Q: The target is a bacterial methylated-DNA--protein-cysteine methyltransferase-related protein: MANVDRPFEAVWKIVKKIPRGRVATYGQISQLIGRRLTPVGVGWAIRAAGDDRIPWQRVVNASGGISTDDQHPGLQRAMLEAEGVRFERDGRIDLARYGWKPRLR

The starting binder is a nanobody, numbered sequentially: EVQLVESGGGVVQPGRSLRLSCAASGFLLSGAANHWVRQAPGKGLEWIGNINRDGTTTYNPSLKSLVTISRDDSTNTLYLQMNSLRAEDTAIYYCAKARRFGPDEETPGINIYWGKGTLVTVSS

Folding the sequences together gives this model.
Amino acid sequence: MANVDRPFEAVWKIVKKIPRGRVATYGQISQLIGRRLTPVGVGWAIRAAGDDRIPWQRVVNASGGISTDDQHPGLQRAMLEAEGVRFERDGRIDLARYGWKPRLR
Amino acid sequence: EVQLVESGGGVVQPGRSLRLSCAASGFLLSGAANHWVRQAPGKGLEWIGNINRDGTTTYNPSLKSLVTISRDDSTNTLYLQMNSLRAEDTAIYYCAKARRFGPDEETPGINIYWGKGTLVTVSS
Repeated sequence: MANVDRPFEAVWKIVKKIPRGRVATYGQISQLIGRRLTPVGVGWAIRAAGDDRIPWQRVVNASGGISTDDQHPGLQRAMLEAEGVRFERDGRIDLARYGWKPRLR
Repeated sequence: EVQLVESGGGVVQPGRSLRLSCAASGFLLSGAANHWVRQAPGKGLEWIGNINRDGTTTYNPSLKSLVTISRDDSTNTLYLQMNSLRAEDTAIYYCAKARRFGPDEETPGINIYWGKGTLVTVSS
């Protein structure tokens, strides 16, 4: 019962499944939706969601990097640290340790 | 123009309570998720919690017994109630809002609006 006209909703459903304390990359989410969107397109879908509609903080780039802001570690890092995610000295997340590993079909 | 102005900080004795305010302009608090964060001297940012558009709240597990976030939509003001304050609660407290739009894949449209912060010092 896939809705082929609504790939943004497919992204939102996948992002909602990322467990607290785990992260997924934009590329991983693209693969999980059958590449209906590129990793860049996944980023646009996340931006289109409401601030409180999805756990956007759990989505990171392919190197485990997160967004920055004009202050020290940004809001995304502070939220992930509250979930128990530890950051490496270079500000990246160890994807081998914290990467979400959903069961594939 | 989006602005967030925190107030209510000051020096308080350990064990006391304090309520901080964040006056918002340029957007409705009820139209966005809003966050409280803090930064103790020499430390990184610590997320305290948020309040969602529908009024539901989520808290940092290490702080949730001590804090309550609320919102007054009629005055467009966000609040942080802190109880049983300890010396380690000394920090600059900020309210923050994430911007929903941006083109950068590695920063997926998340720009943060911050207030200037309000200092809370817990000291005898």

A: None of these binders has been made or assayed, so all structures and binding effects are predictions.

Q: For the first trial, explain what A98L does to binding.

A: It is predicted to enhance binding, and this design becomes the reference, the best so far, on which trials build. In the binder's CDR3 loop, alanine only grazes target D51, whereas leucine rests against D51 and W56. The larger hydrophobic group probably fills space beside the tryptophan, outweighing the lost contacts of binder F101 and P108 with target W44 and Y26.

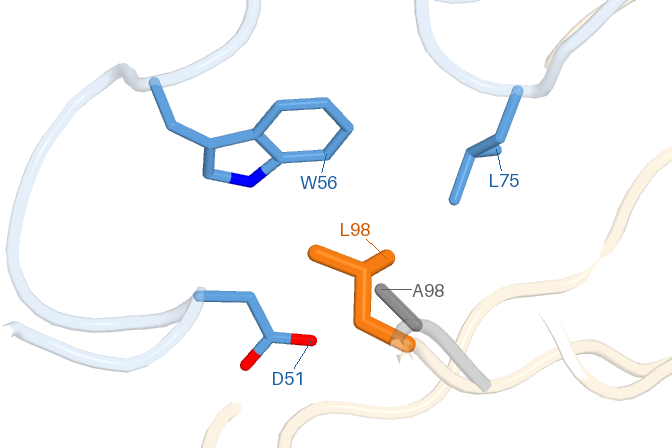
A98L is shown beside target D51, W56 and L75, with the old side chain gray, the new one orange and target residues blue. Here and below, any dashes link polar atoms that lie close in one sampled model; the description keeps to bonds found in a majority of the models.

Q: What verdict would you give G102N/N111K?

A: Favourable; predicted binding goes up, and both replacements are kept. Binder position 102 has no lasting contact before or after, while K111 newly brushes target D69. Attraction between those opposite charges may help, but so faint a contact explains little.

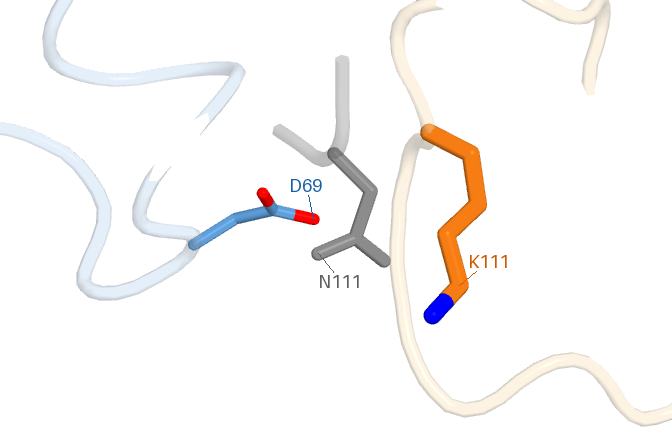
N111K is shown with target D69.

Q: Is I110E/K111L deleterious to binding?

A: Yes, it is predicted to be, so the reference stands. Binder I110 lightly touches target R47 and D69, whereas glutamate lies against W56. Leucine at 111 grazes target R47 instead of D69. Placing a carboxylate against an aromatic ring could be costly, as could removing the lysine near an aspartate.

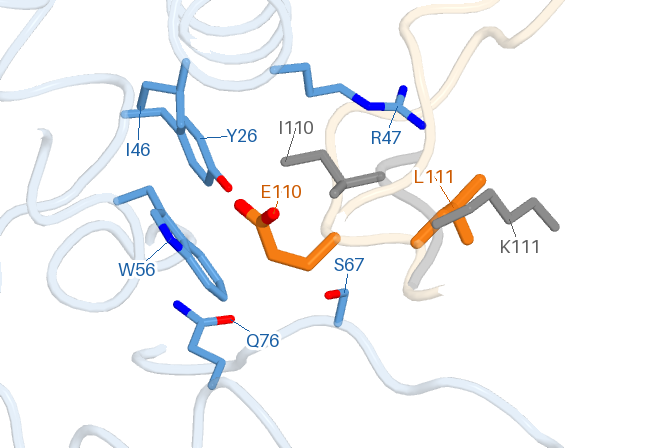
I110E/K111L is shown near target R47, W56 and S67, with the old binder laid onto the new pose.

Q: Would you label N52E/F101V a gain, a loss or neutral?

A: A predicted loss, and it is dropped. Binder N52 has no steady contact here, but glutamate presses against target D52, where like charges probably repel. Binder F101 lies against target W44, R47 and A48, while valine only skims the last two. Binder P103 gains target F8, but H35 loses target L75.

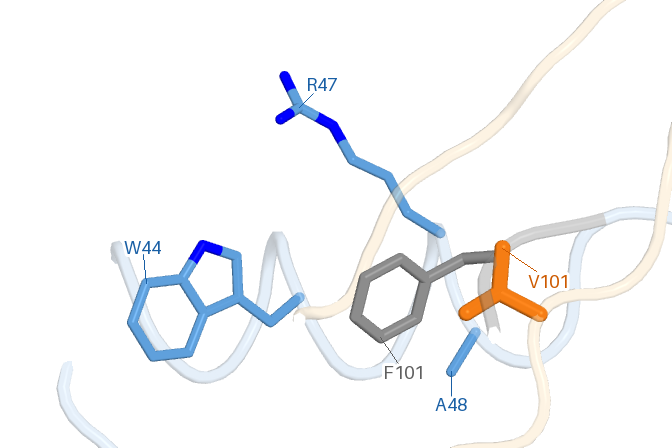
F101V is shown with target W44, R47 and A48.

Q: What does A33K/R100L do to binding?

A: It impairs predicted binding, so neither replacement stays. In CDR1, alanine's faint touch on target D51 becomes a lysine hydrogen bond to that residue's backbone, with packing against D51 and D52. Binder position 100 trades glancing contacts with target A48 and D51 for one with R47. These richer contacts do not explain the decline.

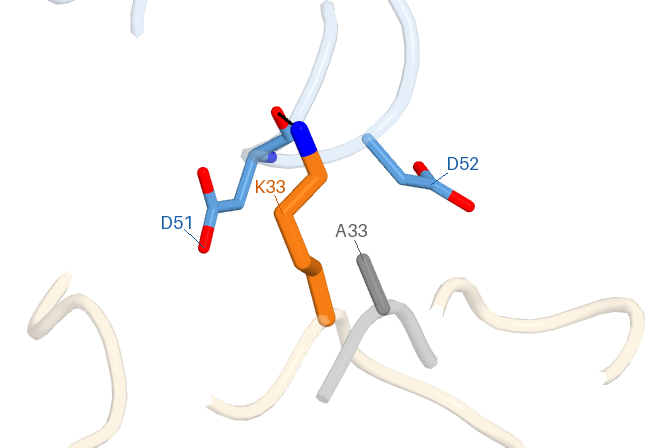
A33K is shown with target D51 and D52.

Q: What is your verdict on I112V?

A: Favourable; modelled binding rises, and V112 joins the reference. Valine keeps isoleucine's contact with target L75 and adds packing and a backbone hydrogen bond to D69. The backbone of binder P108 also bonds to target R47. A slightly smaller branched side chain may let the loop settle closer.

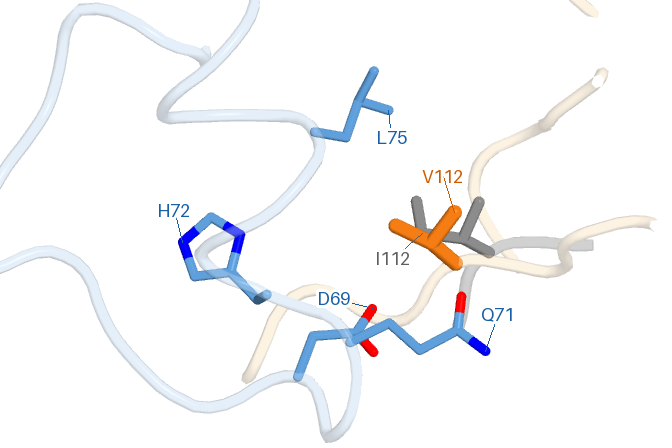
I112V is shown with target D69, Q71, H72 and L75.

Q: Is L98G/T107Q deleterious?

A: Yes, severely so in the prediction, and it is discarded. Glycine gives up leucine's packing against target D51 and W56, merely grazing D51 and L75. Glutamine at 107 loses threonine's light touch on target W44 and R47. The binder shifts, its P61 meeting target R20 and its E105 losing a salt bridge to target R47. Emptying the space beside W56 is a plausible cause, though the replacements are not separated.

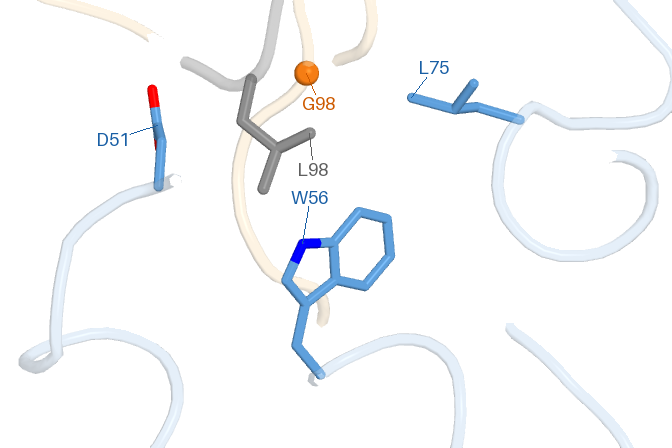
L98G is shown with target D51, W56 and L75.

Q: Label R53H/V112Y as gain, loss or neutral.

A: A computed loss, leaving the reference unchanged. In CDR2, binder R53 holds target D52 through a salt bridge, a backbone hydrogen bond and packing, despite lying near the target's own R53. Histidine keeps none of this. Tyrosine at 112 reaches target W56 but loses the backbone bond to D69. Binder L98 trades target W56 for G50, perhaps through crowding, and binder P108 loses its bond to target R47.

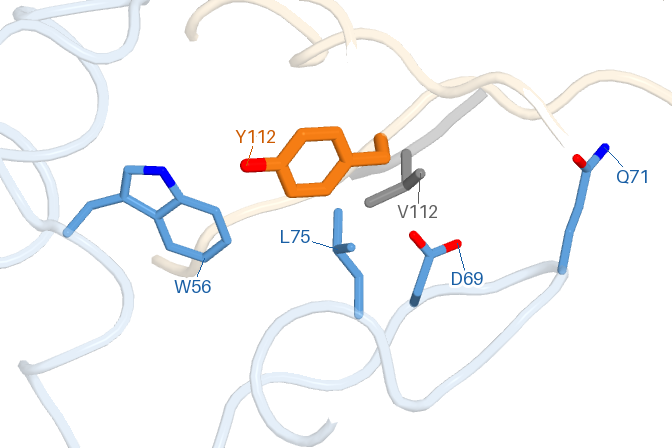
V112Y is shown with target W56, D69, Q71 and L75.

Q: Explain the effect of R100P/F101Y.

A: It enhances predicted binding, and both are carried forward. Binder R100 hardly reaches target R47, whereas proline makes a backbone hydrogen bond to it. Tyrosine keeps phenylalanine's contacts with target W44 and R47 and adds A48 in this comparison. Proline may stiffen the loop in a useful shape, but the credit belongs to the pair.

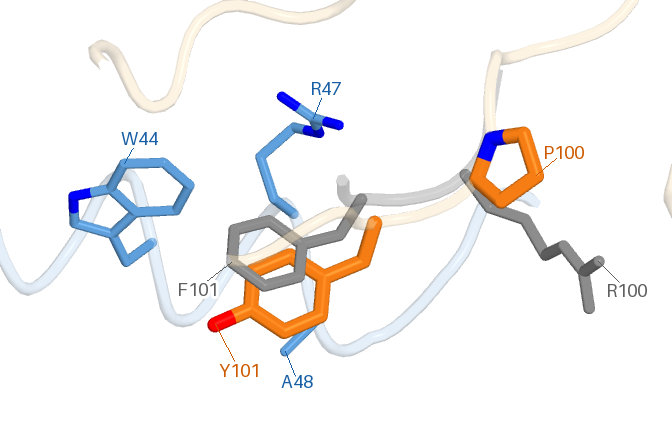
R100P/F101Y is shown with target W44, R47 and A48.

Q: How would you judge L98Y/I110D?

A: Very unfavourable; predicted binding falls steeply, and the reference holds. Tyrosine touches target D51 and W56, as leucine does. Aspartate swaps isoleucine's packing against target W56 for a salt bridge to R47. Meanwhile binder P100 and E105 lose their bonds to R47, and target D51 bonds to the backbone of binder A33 instead of H35. Added bulk and lost hydrophobic cover may both disturb this patch.

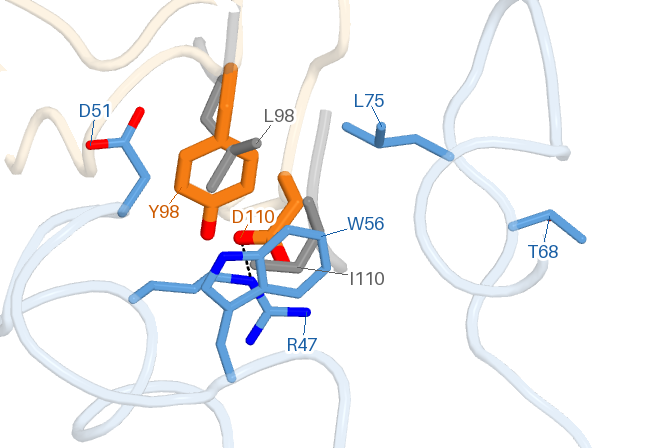
L98Y/I110D is shown with target R47, D51, W56, T68 and L75.

Q: Is T58N/G109H deleterious?

A: No; it is predicted to be advantageous and becomes the reference. Binder position 58, in CDR2, makes no stable contact either way. Histidine at 109 retains glycine's backbone bond to target R47, and binder Y101 loses target A48. The contacts leave this gain unexplained.

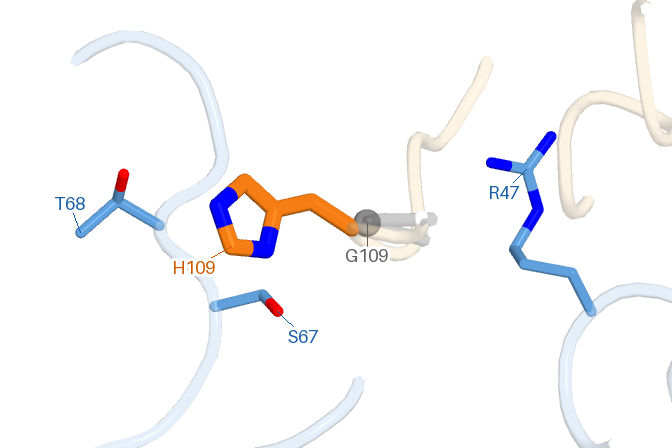
G109H is shown with target R47, S67 and T68.

Q: Is E106Y/P108V a gain, a loss or neutral?

A: A modelled loss, so it is set aside. Binder P108 nestles against target V40, G43 and W44, while valine moves to Y26 and forms backbone bonds with S67. Position 106 grazes target N61 instead of W44. As the binder repositions, its residues 101 to 103 find new contacts, but Y101 leaves target W44, and P100 and E105 lose their bonds to target R47. Proline's rigidity may support the earlier arrangement.

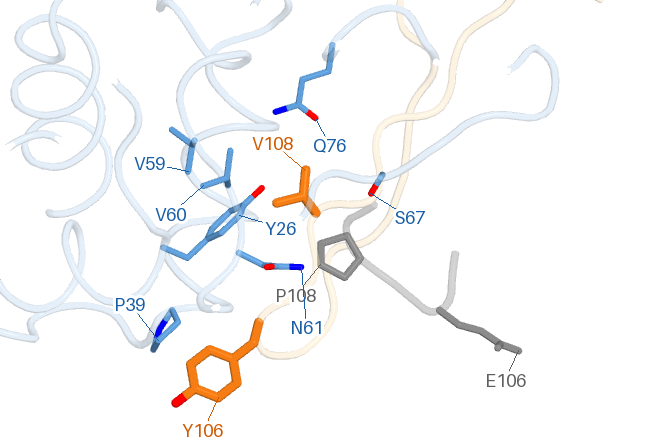
E106Y/P108V is shown near target Y26, N61 and S67, with the old binder laid onto the new pose.

Q: Explain what L98V/N102E does to binding.

A: It greatly impairs predicted binding and is not kept. Valine still meets target D51 and W56, and position 102 goes from skimming target R47 to lying against W44. Binder P103 also moves onto target G43 and W44, while binder Y101 leaves W44. The hydrogen bonds from binder H35 to target D51 and binder P100 to target R47 disappear, suggesting a costly rearrangement that either replacement could cause.

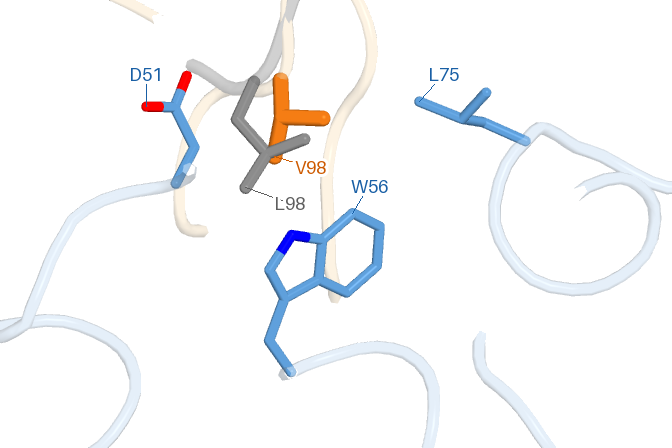
L98V is shown with target D51, W56 and L75.

Q: What verdict does Y101S get?

A: Neutral; predicted binding is about flat, and tyrosine stays. Serine contacts target R47 in place of W44. The backbone of binder R99 gains a bond to R47, while binder V112 loses target D69. The aromatic ring appears dispensable here, perhaps because the new contacts compensate.

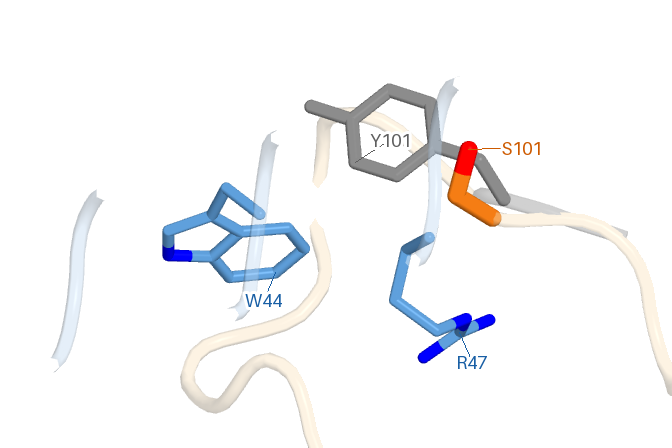
Y101S is shown with target W44 and R47.

Q: Is H109N deleterious?

A: No, it is computed to be neutral, and the reference keeps histidine. Asparagine preserves the backbone bond to target R47 and adds packing against S67 and D69. Target D69 also meets binder K111 instead of V112. The extra contacts bring no evident benefit.

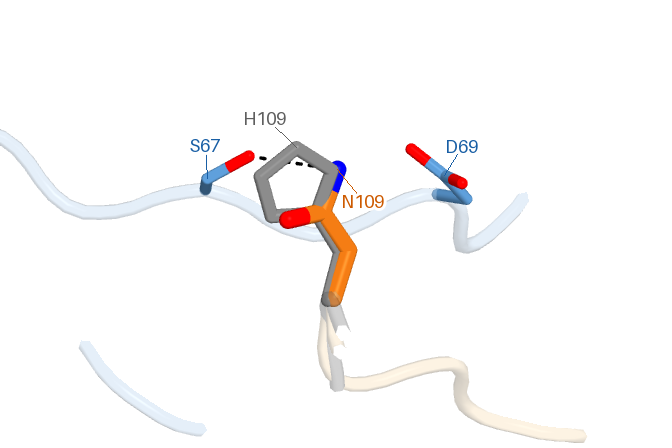
H109N is shown with target S67 and D69.

Q: Which label fits Y101F/I110R: gain, loss or neutral?

A: A large predicted loss, and it is rejected. Phenylalanine keeps target W44 and adds R47. Arginine keeps isoleucine's contacts with target R47 and W56 and bonds to the backbone of I46. However, binder H35 cedes its bond with target D51 to binder A33, and V112 loses target D69. Since position 101 tolerates even serine, the likelier culprit is a long, positive side chain beside target R47.

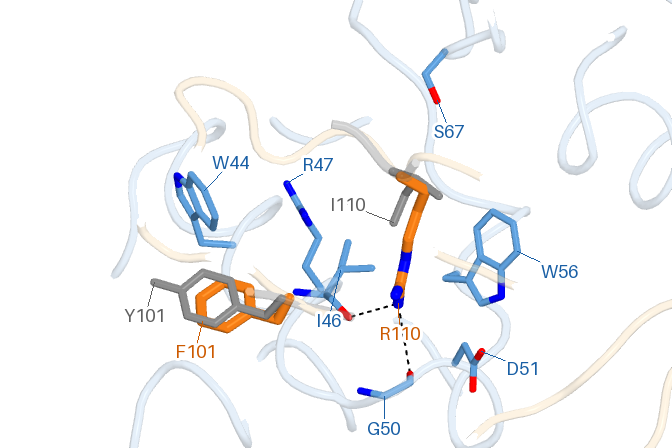
Y101F/I110R is shown with target residues including W44, I46, R47 and W56.

Q: How does L98Y/N102Q affect binding?

A: It sharply impairs modelled binding, so the reference remains. Tyrosine retains leucine's partners, target D51 and W56, while position 102 goes from brushing target R47 to resting on W44. Despite some new packing elsewhere, binder Y101 loses W44, and P100 and E105 lose their bonds to target R47. Both trials containing L98Y fare badly, suggesting a poor fit, though neither isolates it.

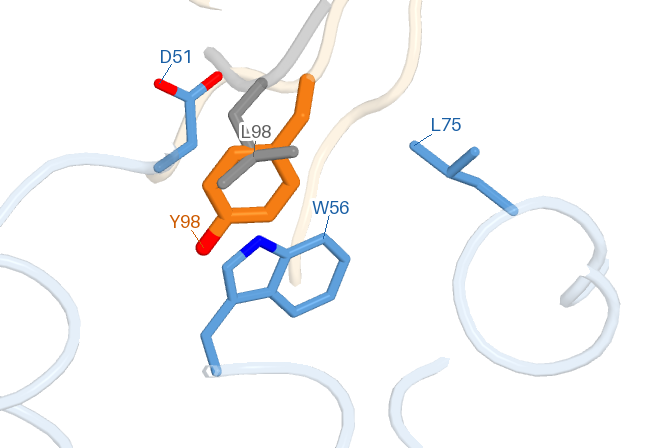
L98Y is shown with target D51, W56 and L75.

Q: What verdict would you give R53I/E105Y?

A: Strongly unfavourable; expected binding drops far, and neither is adopted. Isoleucine loses the binder arginine's hold on target D52, only grazing target D51 and R53. Tyrosine loses glutamate's salt bridge to target R47 and finds no steady partner. Binder H35 and L98 also lose their bond and packing, respectively, with target D51. Removing both charge pairs probably accounts for much of the fall.

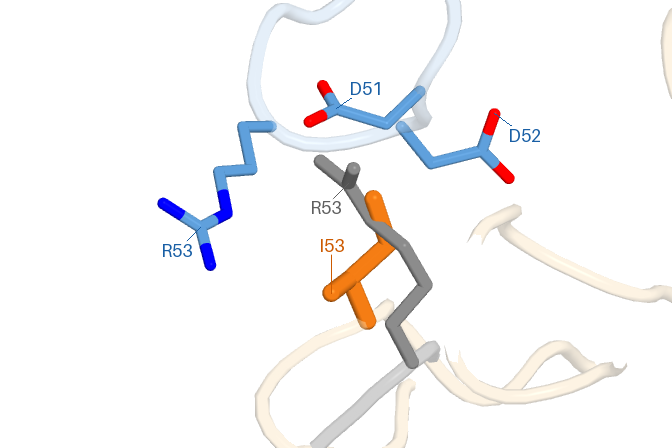
R53I is shown with target D51, D52 and R53.

Q: Is N52K/H109D deleterious?

A: No, it is predicted to be neutral, and the reference is retained. Binder N52 sits against target D52, whereas lysine scarcely touches it despite the complementary charge, and binder A33 loses that contact. Aspartate at 109 adds a hydrogen bond to target S67 and keeps the backbone bond to R47, which may explain the tolerance there.

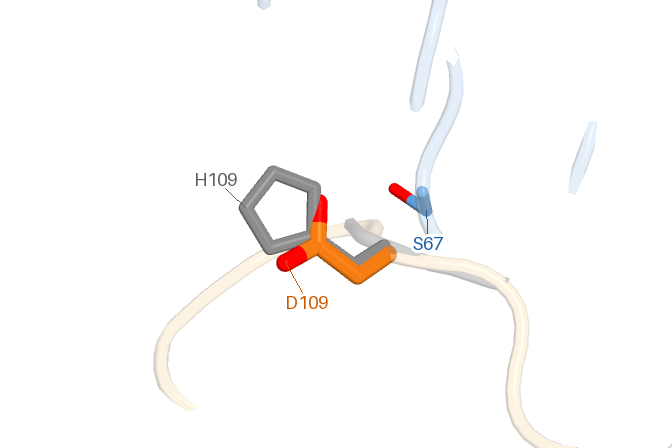
H109D is shown with target S67.

Q: Which design is best overall?

A: The one carrying T58N/A98L/R100P/F101Y/G102N/G109H/N111K/I112V. It is predicted to bind far better than the start, with a confidently modelled interface.

Its sequence is: EVQLVESGGGVVQPGRSLRLSCAASGFLLSGAANHWVRQAPGKGLEWIGNINRDGTTNYNPSLKSLVTISRDDSTNTLYLQMNSLRAEDTAIYYCAKLRPYNPDEETPHIKVYWGKGTLVTVSS

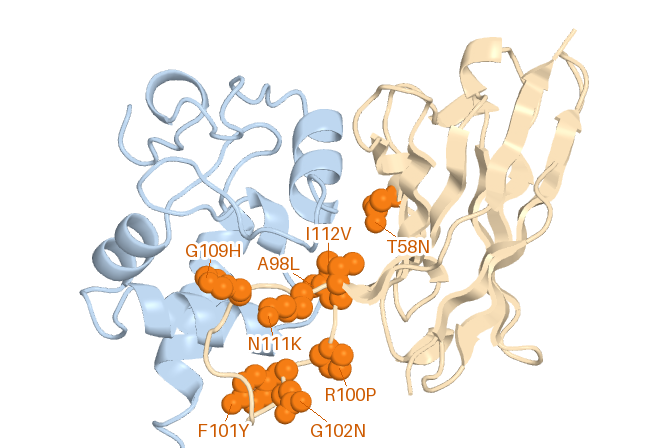
The final complex is shown with the target pale blue, the binder pale orange and side chains that differ from the start as orange spheres.

Q: What does this target want from a binder?

A: The predictions favor medium-sized hydrophobic side chains around target W56, supplied by binder L98 and I110, and a compact valine at 112 against target D69 and L75. Only A98L and I112V show their benefit in isolation. Binder H35, W47 and W114 cover the target helix from L75 to A82, though no trial varies them.

They also favor complementary charges, with binder R53 facing target D52 and binder E105 facing target R47. The backbones of binder P100 and H109 hold R47 too, binder H35 bonds to target D51, and binder P108 rests on target V40, G43 and W44. Binder positions 101 and 109 tolerate some variety.

The cautions come from paired replacements, so they are less certain: avoid shrinking or enlarging L98, putting either charge at 110, placing an acid beside target D52, replacing P108, or giving up the salt bridges.